Scientist: The target is a host attachment protein from Massilia, possibly a single domain of it: MREKRMQTTWVIAADSSRARIFELEQDTSHLLEIEDMVNPEGRQTEREIEANQQHDVEMFSKQLGHYIDKACVEHRFDALTVIAPPKFLGLIRENLSDQSRRAVQEEIPKDIAWFEGHQIEEYLKARPH

The starting binder is a nanobody: QVQLVESGGGSVQAGGSLRLSCAASGSGYIIRAMGWYRQAPGKQRELVAAISTSGDTVYADFVKGRFTISRDNAKNTVYLQMNSLKPEDTAVYYCKAPATLGYDPRSAGDYWGQGTQVTVSS

Co-folded model of the target and the binder:
């Protein structure tokens, strides 16, 4: 039975190379992966990443923001937790609509987009509630 | 093709310490996250700790501050300092790295080391 009284929370773990979007299962605190976006220009060797252009990172943040804004209009979530390195977290914020930004309940300045889903679950469990 | 080699296991008495190492070789790609898992006989493999290239970490609840994960990005090596060891920590410890999905067709799944035995006696 779906619990209509509980809000739908999305957890976004992202950096300049990857964005993972999860739905948080309220009863179990398990993350159900909804989306895995990979920035082709950001998934490169260490040398190739050093040569990456700011433009490619900004384009990826816009793609993510658009996805989130569309999902917000479609009422796919009530709340967001956003996990990203500080600079990329700022880019995400800049690319969200006012409506989407108001849904952000928590911003976590960490680089864990490449963690496995259960590693992200464990990270979130270990935080103060 | 990436190879992960664990070392540093062994036998120690309860309360003792061990330092595990996991060296990654054969990769031209950035390994963005690395972790330690353990498996005791008859049990499922479980997360111990993970660390990103930026140094962000996660620990399983049972660690309770006794273990510290760290990494040396220049050496592509991850360490697990295990202090205050208990008999319950007896297991084979494995390191793991995520596959580089989508850009390396040779990457069929996550990379696992062969494991190193840790035995903690009372």
């Amino acid at each position: 039975m779906r619990e209509k009284r509980m809000q739908t929370t999305w957890v976004i773990a992202a950096d300049s190379s990857r964005a993972r979007i999860f739905e948080l299962e309220q009863d179990t605190s398990h993350l159900l992966e909804i989306e895995d976006m990979v920035n082709p220009e950001g998934r490169q060797t260490e040398r190739e990443i050093e040569a990456n252009q700011q433009h490619d990172v900004e384009m990826f943040s816009k793609q993510l923001g658009h996805y989130i804004d569309k999902a917000c209009v479609e009422h796919r979530f009530d709340a967001l937790t956003v996990i990203a390195p500080p600079k990329f977290l700022g880019l995400i914020r800049e690319n969200l609509s006012d409506q989407s930004r108001r849904a952000v309940q928590e911003e976590i300045p960490k680089d864990i987009a490449w963690f496995e889903g259960h590693q992200i679950e464990e990270y979130l469990k270990a935080r103060p509630h | 093709q990436v190879q992960l080699v664990e070392s540093g296991g062994g036998s120690v008495q309860a309360g003792g310490s061990l330092r595990l190492s996991c060296a990654a070789s054969g990769s031209g790609y950035i390994i963005r996250a690395m972790g330690w898992y353990r498996q005791a006989p008859g049990k499922q493999r479980e997360l111990v700790a993970a660390i990103s290239t930026s140094g962000d970490t996660v620990y399983a609840d049972f660690v309770k501050g006794r273990f510290t994960i760290s990494r040396d990005n220049a050496k592509n090596t991850v360490y697990l300092q295990m202090n205050s060891l208990k008999p319950e920590d007896t297991a084979v410890y494995y390191c793991k790295a995520p596959a580089t999905l989508g850009y390396d067709p040779r990457s069929a799944g996550d990379y696992w080391g062969q494991g190193t035995q840790v035995t903690v006696s009372s």

Where do they meet?

Colleague: All structures and outcomes here are computed predictions, untested by experiment. Numbering runs sequentially along each chain, without an antibody scheme. The site centres on the target's K110 to E116 loop and the following helix. Binder S52, S54 and D56 in CDR2 hydrogen-bond to target D111, and D56 forms a salt bridge with target K110. Binder A33, A50 and V58 surround target F115, while binder Y37 and K96 engage target E116.

Scientist: What happens with the binder swaps G28R in CDR1 and I51M in CDR2?

Colleague: Predicted affinity falls. G28 and I51 only graze target T45 and F115, respectively, and neither replacement keeps a steady contact. The nanobody sits differently, which those small losses hardly explain.

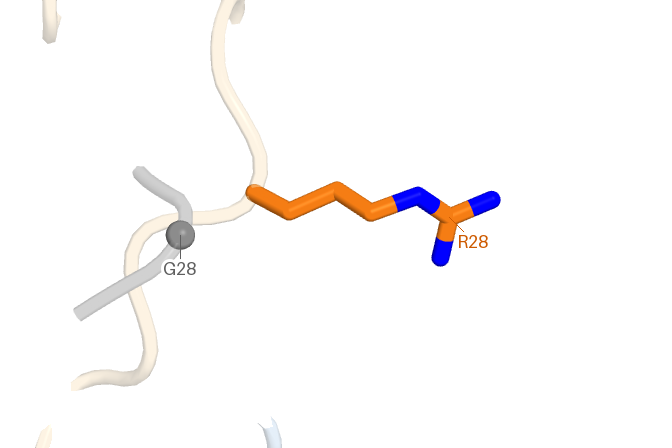
G28R is shown with the old binder overlaid on the new pose, the old side chain gray and the new orange; target residues, blue in close-ups, are too distant to appear. Each close-up shows one of several predicted models, with close polar atoms joined by dashes; the text follows the consensus of the predictions, so the two can differ.

Scientist: And I51W with T53R, both in CDR2?

Colleague: Predicted binding is essentially unchanged, so the starting design remains the current lead. In a different pose, W51 finds no steady partner. R53 trades threonine's faint contact with target D111 for a salt bridge to E46, packing against I49 and a backbone hydrogen bond to Q53. New contacts need not mean a better interface.

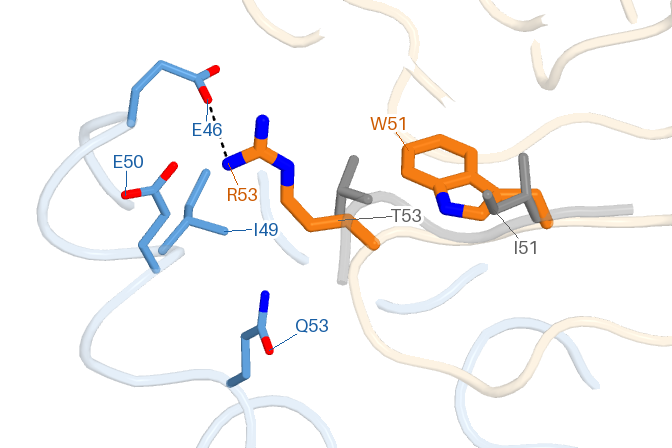
T53R and I51W are shown with target E46, I49, E50 and Q53, the old binder overlaid on the new pose.

Scientist: What about D56W with Y103K in CDR3?

Colleague: This variant is expected to be a much weaker binder and cannot be placed reliably. Tryptophan removes the charge that pairs with target K110. Lysine replaces a ring resting against target P40 and R43, and might repel that arginine.

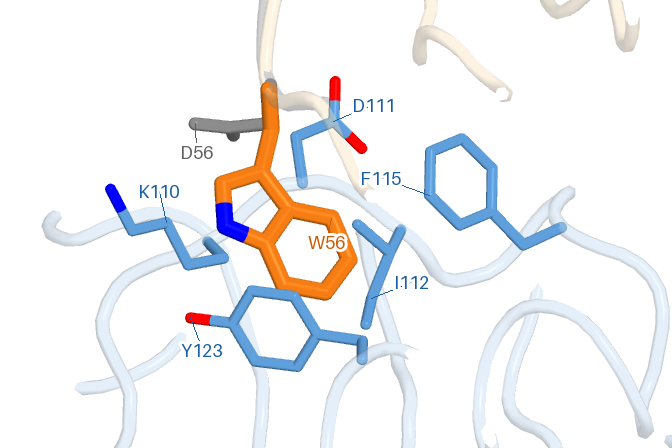
D56W is overlaid on the earlier pose, near target K110, D111 and Y123.

Scientist: How do G28Y, I30G and T57L fare?

Colleague: Predicted affinity falls sharply, and the pose is uncertain. G28 and T57 make only marginal contacts, whereas I30 in CDR1 lies against target E46 and I49. Glycine removes that side chain and may loosen the loop, though its effect is not isolated.

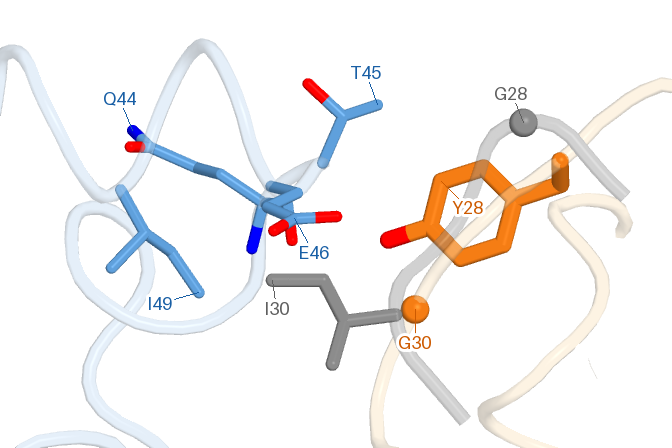
I30G and G28Y are overlaid on the earlier pose, near target Q44, T45, E46 and I49.

Scientist: Suppose the swaps are V58L, L101R and Y103R?

Colleague: Predicted binding is reduced. L58 keeps target E122 and Y123 but meets Q119 in place of F115. Both new CDR3 arginines merely brush target Q44. The tyrosine's contacts with target P40 and R43 disappear, as does binder R32's hydrogen bond to target G42.

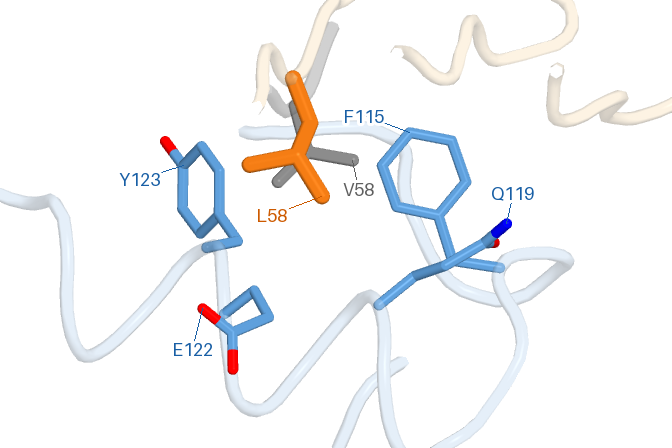
V58L is shown with target F115, Q119, E122 and Y123.

Scientist: What do G28T, D56E and K96E do?

Colleague: They greatly reduce predicted binding, leaving no dependable pose. K96E turns the salt-bridge partner of target E116 into a like charge, a plausible cause. D56E keeps its charge, but the extra length may disturb the fit against target K110 and D111.

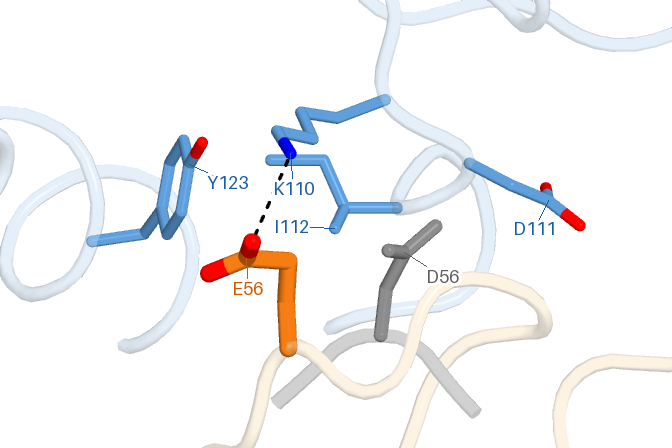
D56E is shown with target K110, D111, I112 and Y123.

Scientist: And P98L with R106S, both in CDR3?

Colleague: Predicted affinity rises, and this becomes the current lead. Proline only skims target W114, while leucine packs against it, plausibly covering more of the hydrophobic ring. Position 106 has no steady contact either way, though its swap may contribute. The pose shifts, bringing binder T100 onto W114 and binder P105 onto target V38. In exchange, binder I30, R32 and A33 lose their respective contacts with target I49, G42 and W114.

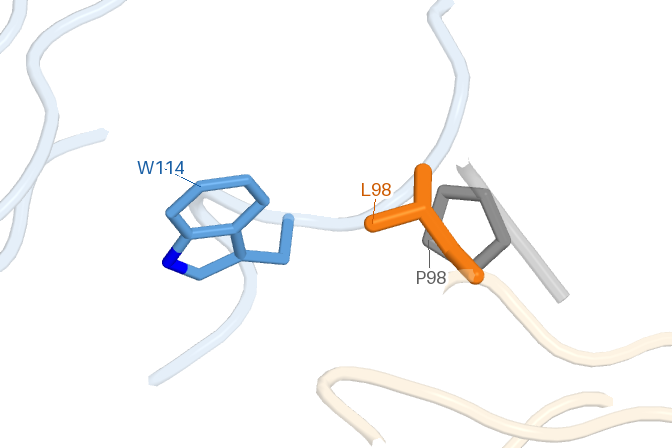
P98L is shown with target W114.

Scientist: From there, what about T57I and V58Y in CDR2?

Colleague: A far weaker binder is expected, with no reliable placement. T57 scarcely reaches target Y123, but V58 nestles among F115, E122 and Y123. Tyrosine may be too bulky there, consistent with the earlier leucine variant.

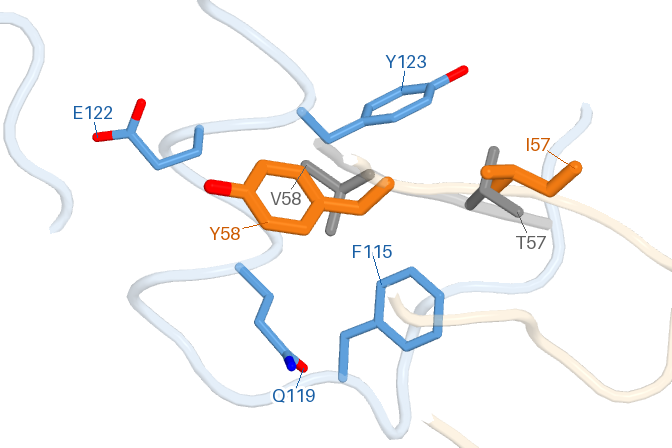
V58Y and T57I are shown with target F115, Q119, E122 and Y123.

Scientist: How about R32P in CDR1 with D56N?

Colleague: Predicted affinity falls. Proline still contacts target W114. Asparagine keeps the hydrogen bond to target D111's backbone but, being neutral, loses the K110 salt bridge. Binder L47 and D61 also let go of target E122, and new contacts from binder Y29 to target R43 and T45 apparently do not compensate.

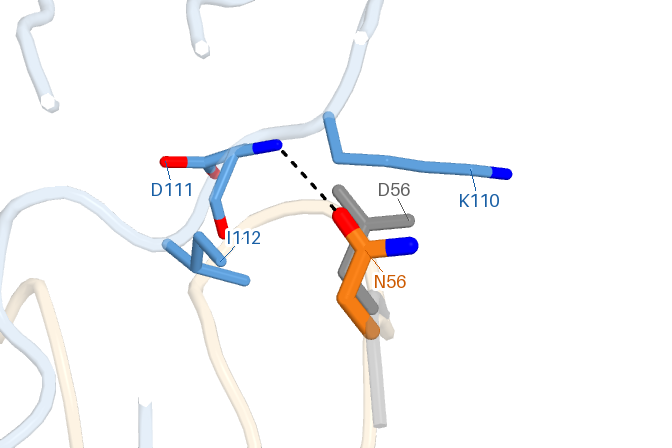
D56N is shown with target K110, D111 and I112.

Scientist: What follows from R32S, T57S and, in CDR3, D110E?

Colleague: Predicted binding is reduced, for reasons the contacts do not reveal. S32 still rests on target W114, S57 stays peripheral, and binder E110, like the aspartate, puts negative charge near target E116.

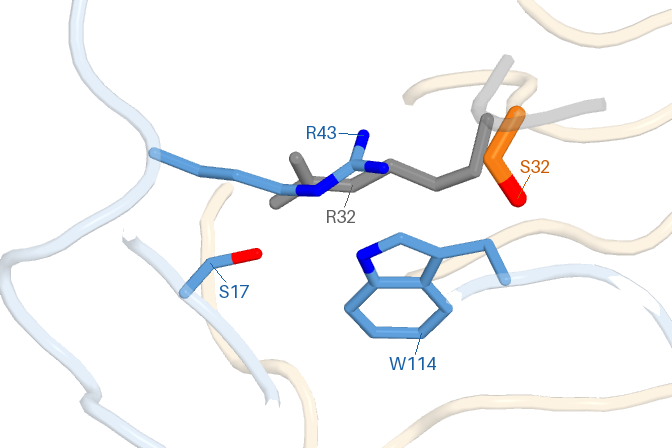
R32S is shown with target S17, R43 and W114.

Scientist: And D56V, K96R and D104S?

Colleague: That variant is expected to bind more weakly. R96 preserves the salt bridge to target E116, and S104 in CDR3 gains a hydrogen bond to target E41. Valine lies against target K110, I112 and Y123 but loses aspartate's polar bonds. Binder S54 and D61 also lose their links to target D111 and E122. Nonpolar packing seems a poor substitute here.

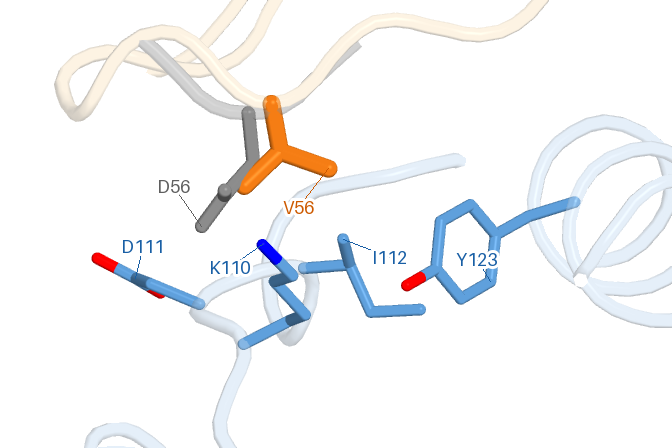
D56V is shown with target K110, D111, I112 and Y123.

Scientist: What about S54V with T100Y?

Colleague: Predicted affinity drops. Tyrosine contacts target W114, as threonine does. Valine still touches target D111 but has no hydroxyl to hydrogen-bond with it. That loss may outweigh binder R32's new bonds to target D15 and S17.

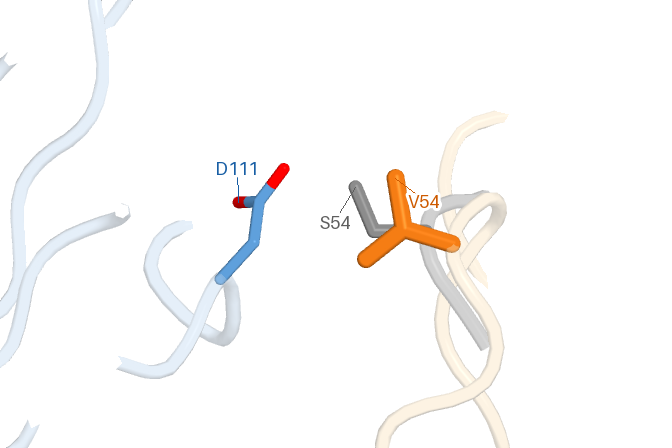
S54V is shown with target D111.

Scientist: How do A33S, T57A and D110L fare?

Colleague: Predicted binding is improved, and all three join P98L and R106S in the current lead. S33 in CDR1 stays against target F115 and adds a hydrogen bond to W114's backbone. Binder L110 packs against target E116, presumably relieving the aspartate's repulsion, while position 57 remains marginal. Binder D104 gains a salt bridge to target R43 and binder Y103 reaches target T45, although binder L47 leaves target H118. No single swap can take the credit.

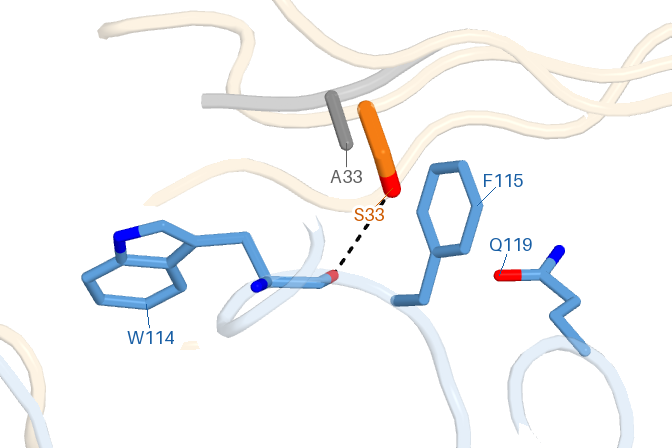
A33S is shown with target W114, F115 and Q119.

Scientist: What happens on adding D56L and L98I?

Colleague: Predicted affinity falls steeply. Isoleucine keeps contact with target W114. L56 touches target K110 and Y123 but loses the salt bridge and hydrogen bond. Binder A50 also slips off target F115, and binder S52 and S54 lose contacts with target D111, suggesting that the aspartate helps seat CDR2.

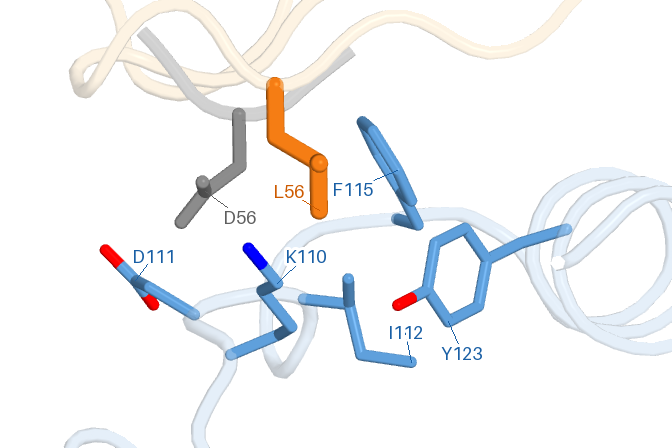
D56L is shown with target K110, D111, F115 and Y123.

Scientist: And R32S with S33M?

Colleague: Predicted binding is greatly reduced, and no pose is trustworthy. Methionine lacks the hydroxyl that bonds to target W114's backbone and may crowd F115. R32S shortens a side chain lying on W114 and appears in an earlier setback, so it may share the blame.

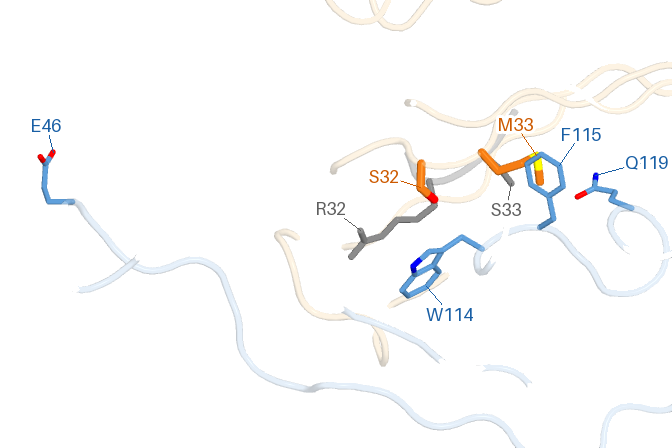
S33M and R32S are shown with target E46, W114, F115 and Q119.

Scientist: What about S52N, S54T and Y103H?

Colleague: The result is expected to be a weaker binder. N52 keeps serine's contacts, but T54 loses the hydrogen bond to target D111 despite having a hydroxyl, so geometry may matter too. H103 gives up target Q44 and T45 for a glancing contact with I49, and binder A50 loses target F115.

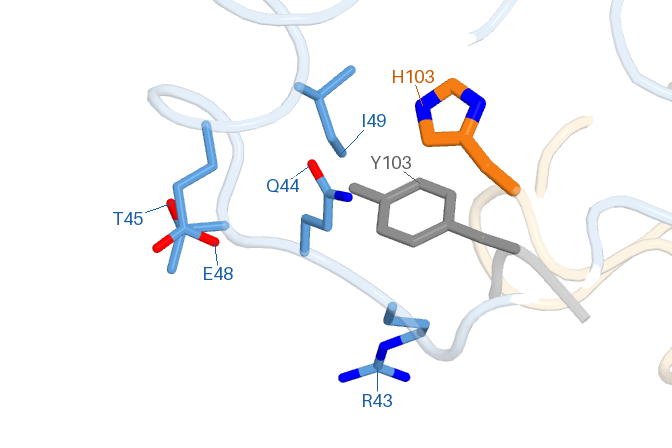
Y103H is shown with target R43, Q44, T45 and I49.

Scientist: Which design comes out best overall?

Colleague: The one carrying A33S, T57A, P98L, R106S and D110L. Its predicted binding is far better than the starting design's, and its interface is modelled with confidence. Its sequence is: QVQLVESGGGSVQAGGSLRLSCAASGSGYIIRSMGWYRQAPGKQRELVAAISTSGDAVYADFVKGRFTISRDNAKNTVYLQMNSLKPEDTAVYYCKALATLGYDPSSAGLYWGQGTQVTVSS

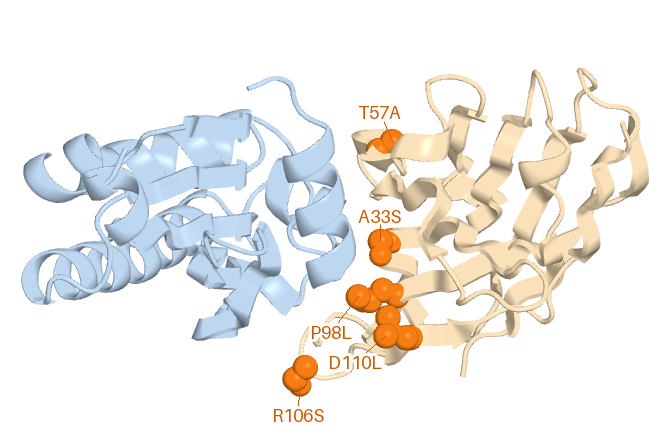
The final complex shows the target in pale blue and the binder in pale orange, with side chains changed from the start as orange spheres.

Scientist: So what does this target want from a binder?

Colleague: The swaps come in groups, so each preference is an inference. The predictions favor a polar CDR2 facing target K110 and D111, with serines at 52 and 54 and aspartate at 56. They favor covering target W114 with binder R32, L98, T100 and P105, and surrounding target F115 with the compact S33, A50 and V58. Near target E116, they favor Y37's hydrogen bond, a positive charge at binder 96 and an uncharged residue at binder 110. Binder Y103 and D104 hold the target's R43 to T45 stretch. They disfavor bulk at binder 33 or 58, acids near target E116, and replacing binder S54, D56 or Y103, even with similar side chains.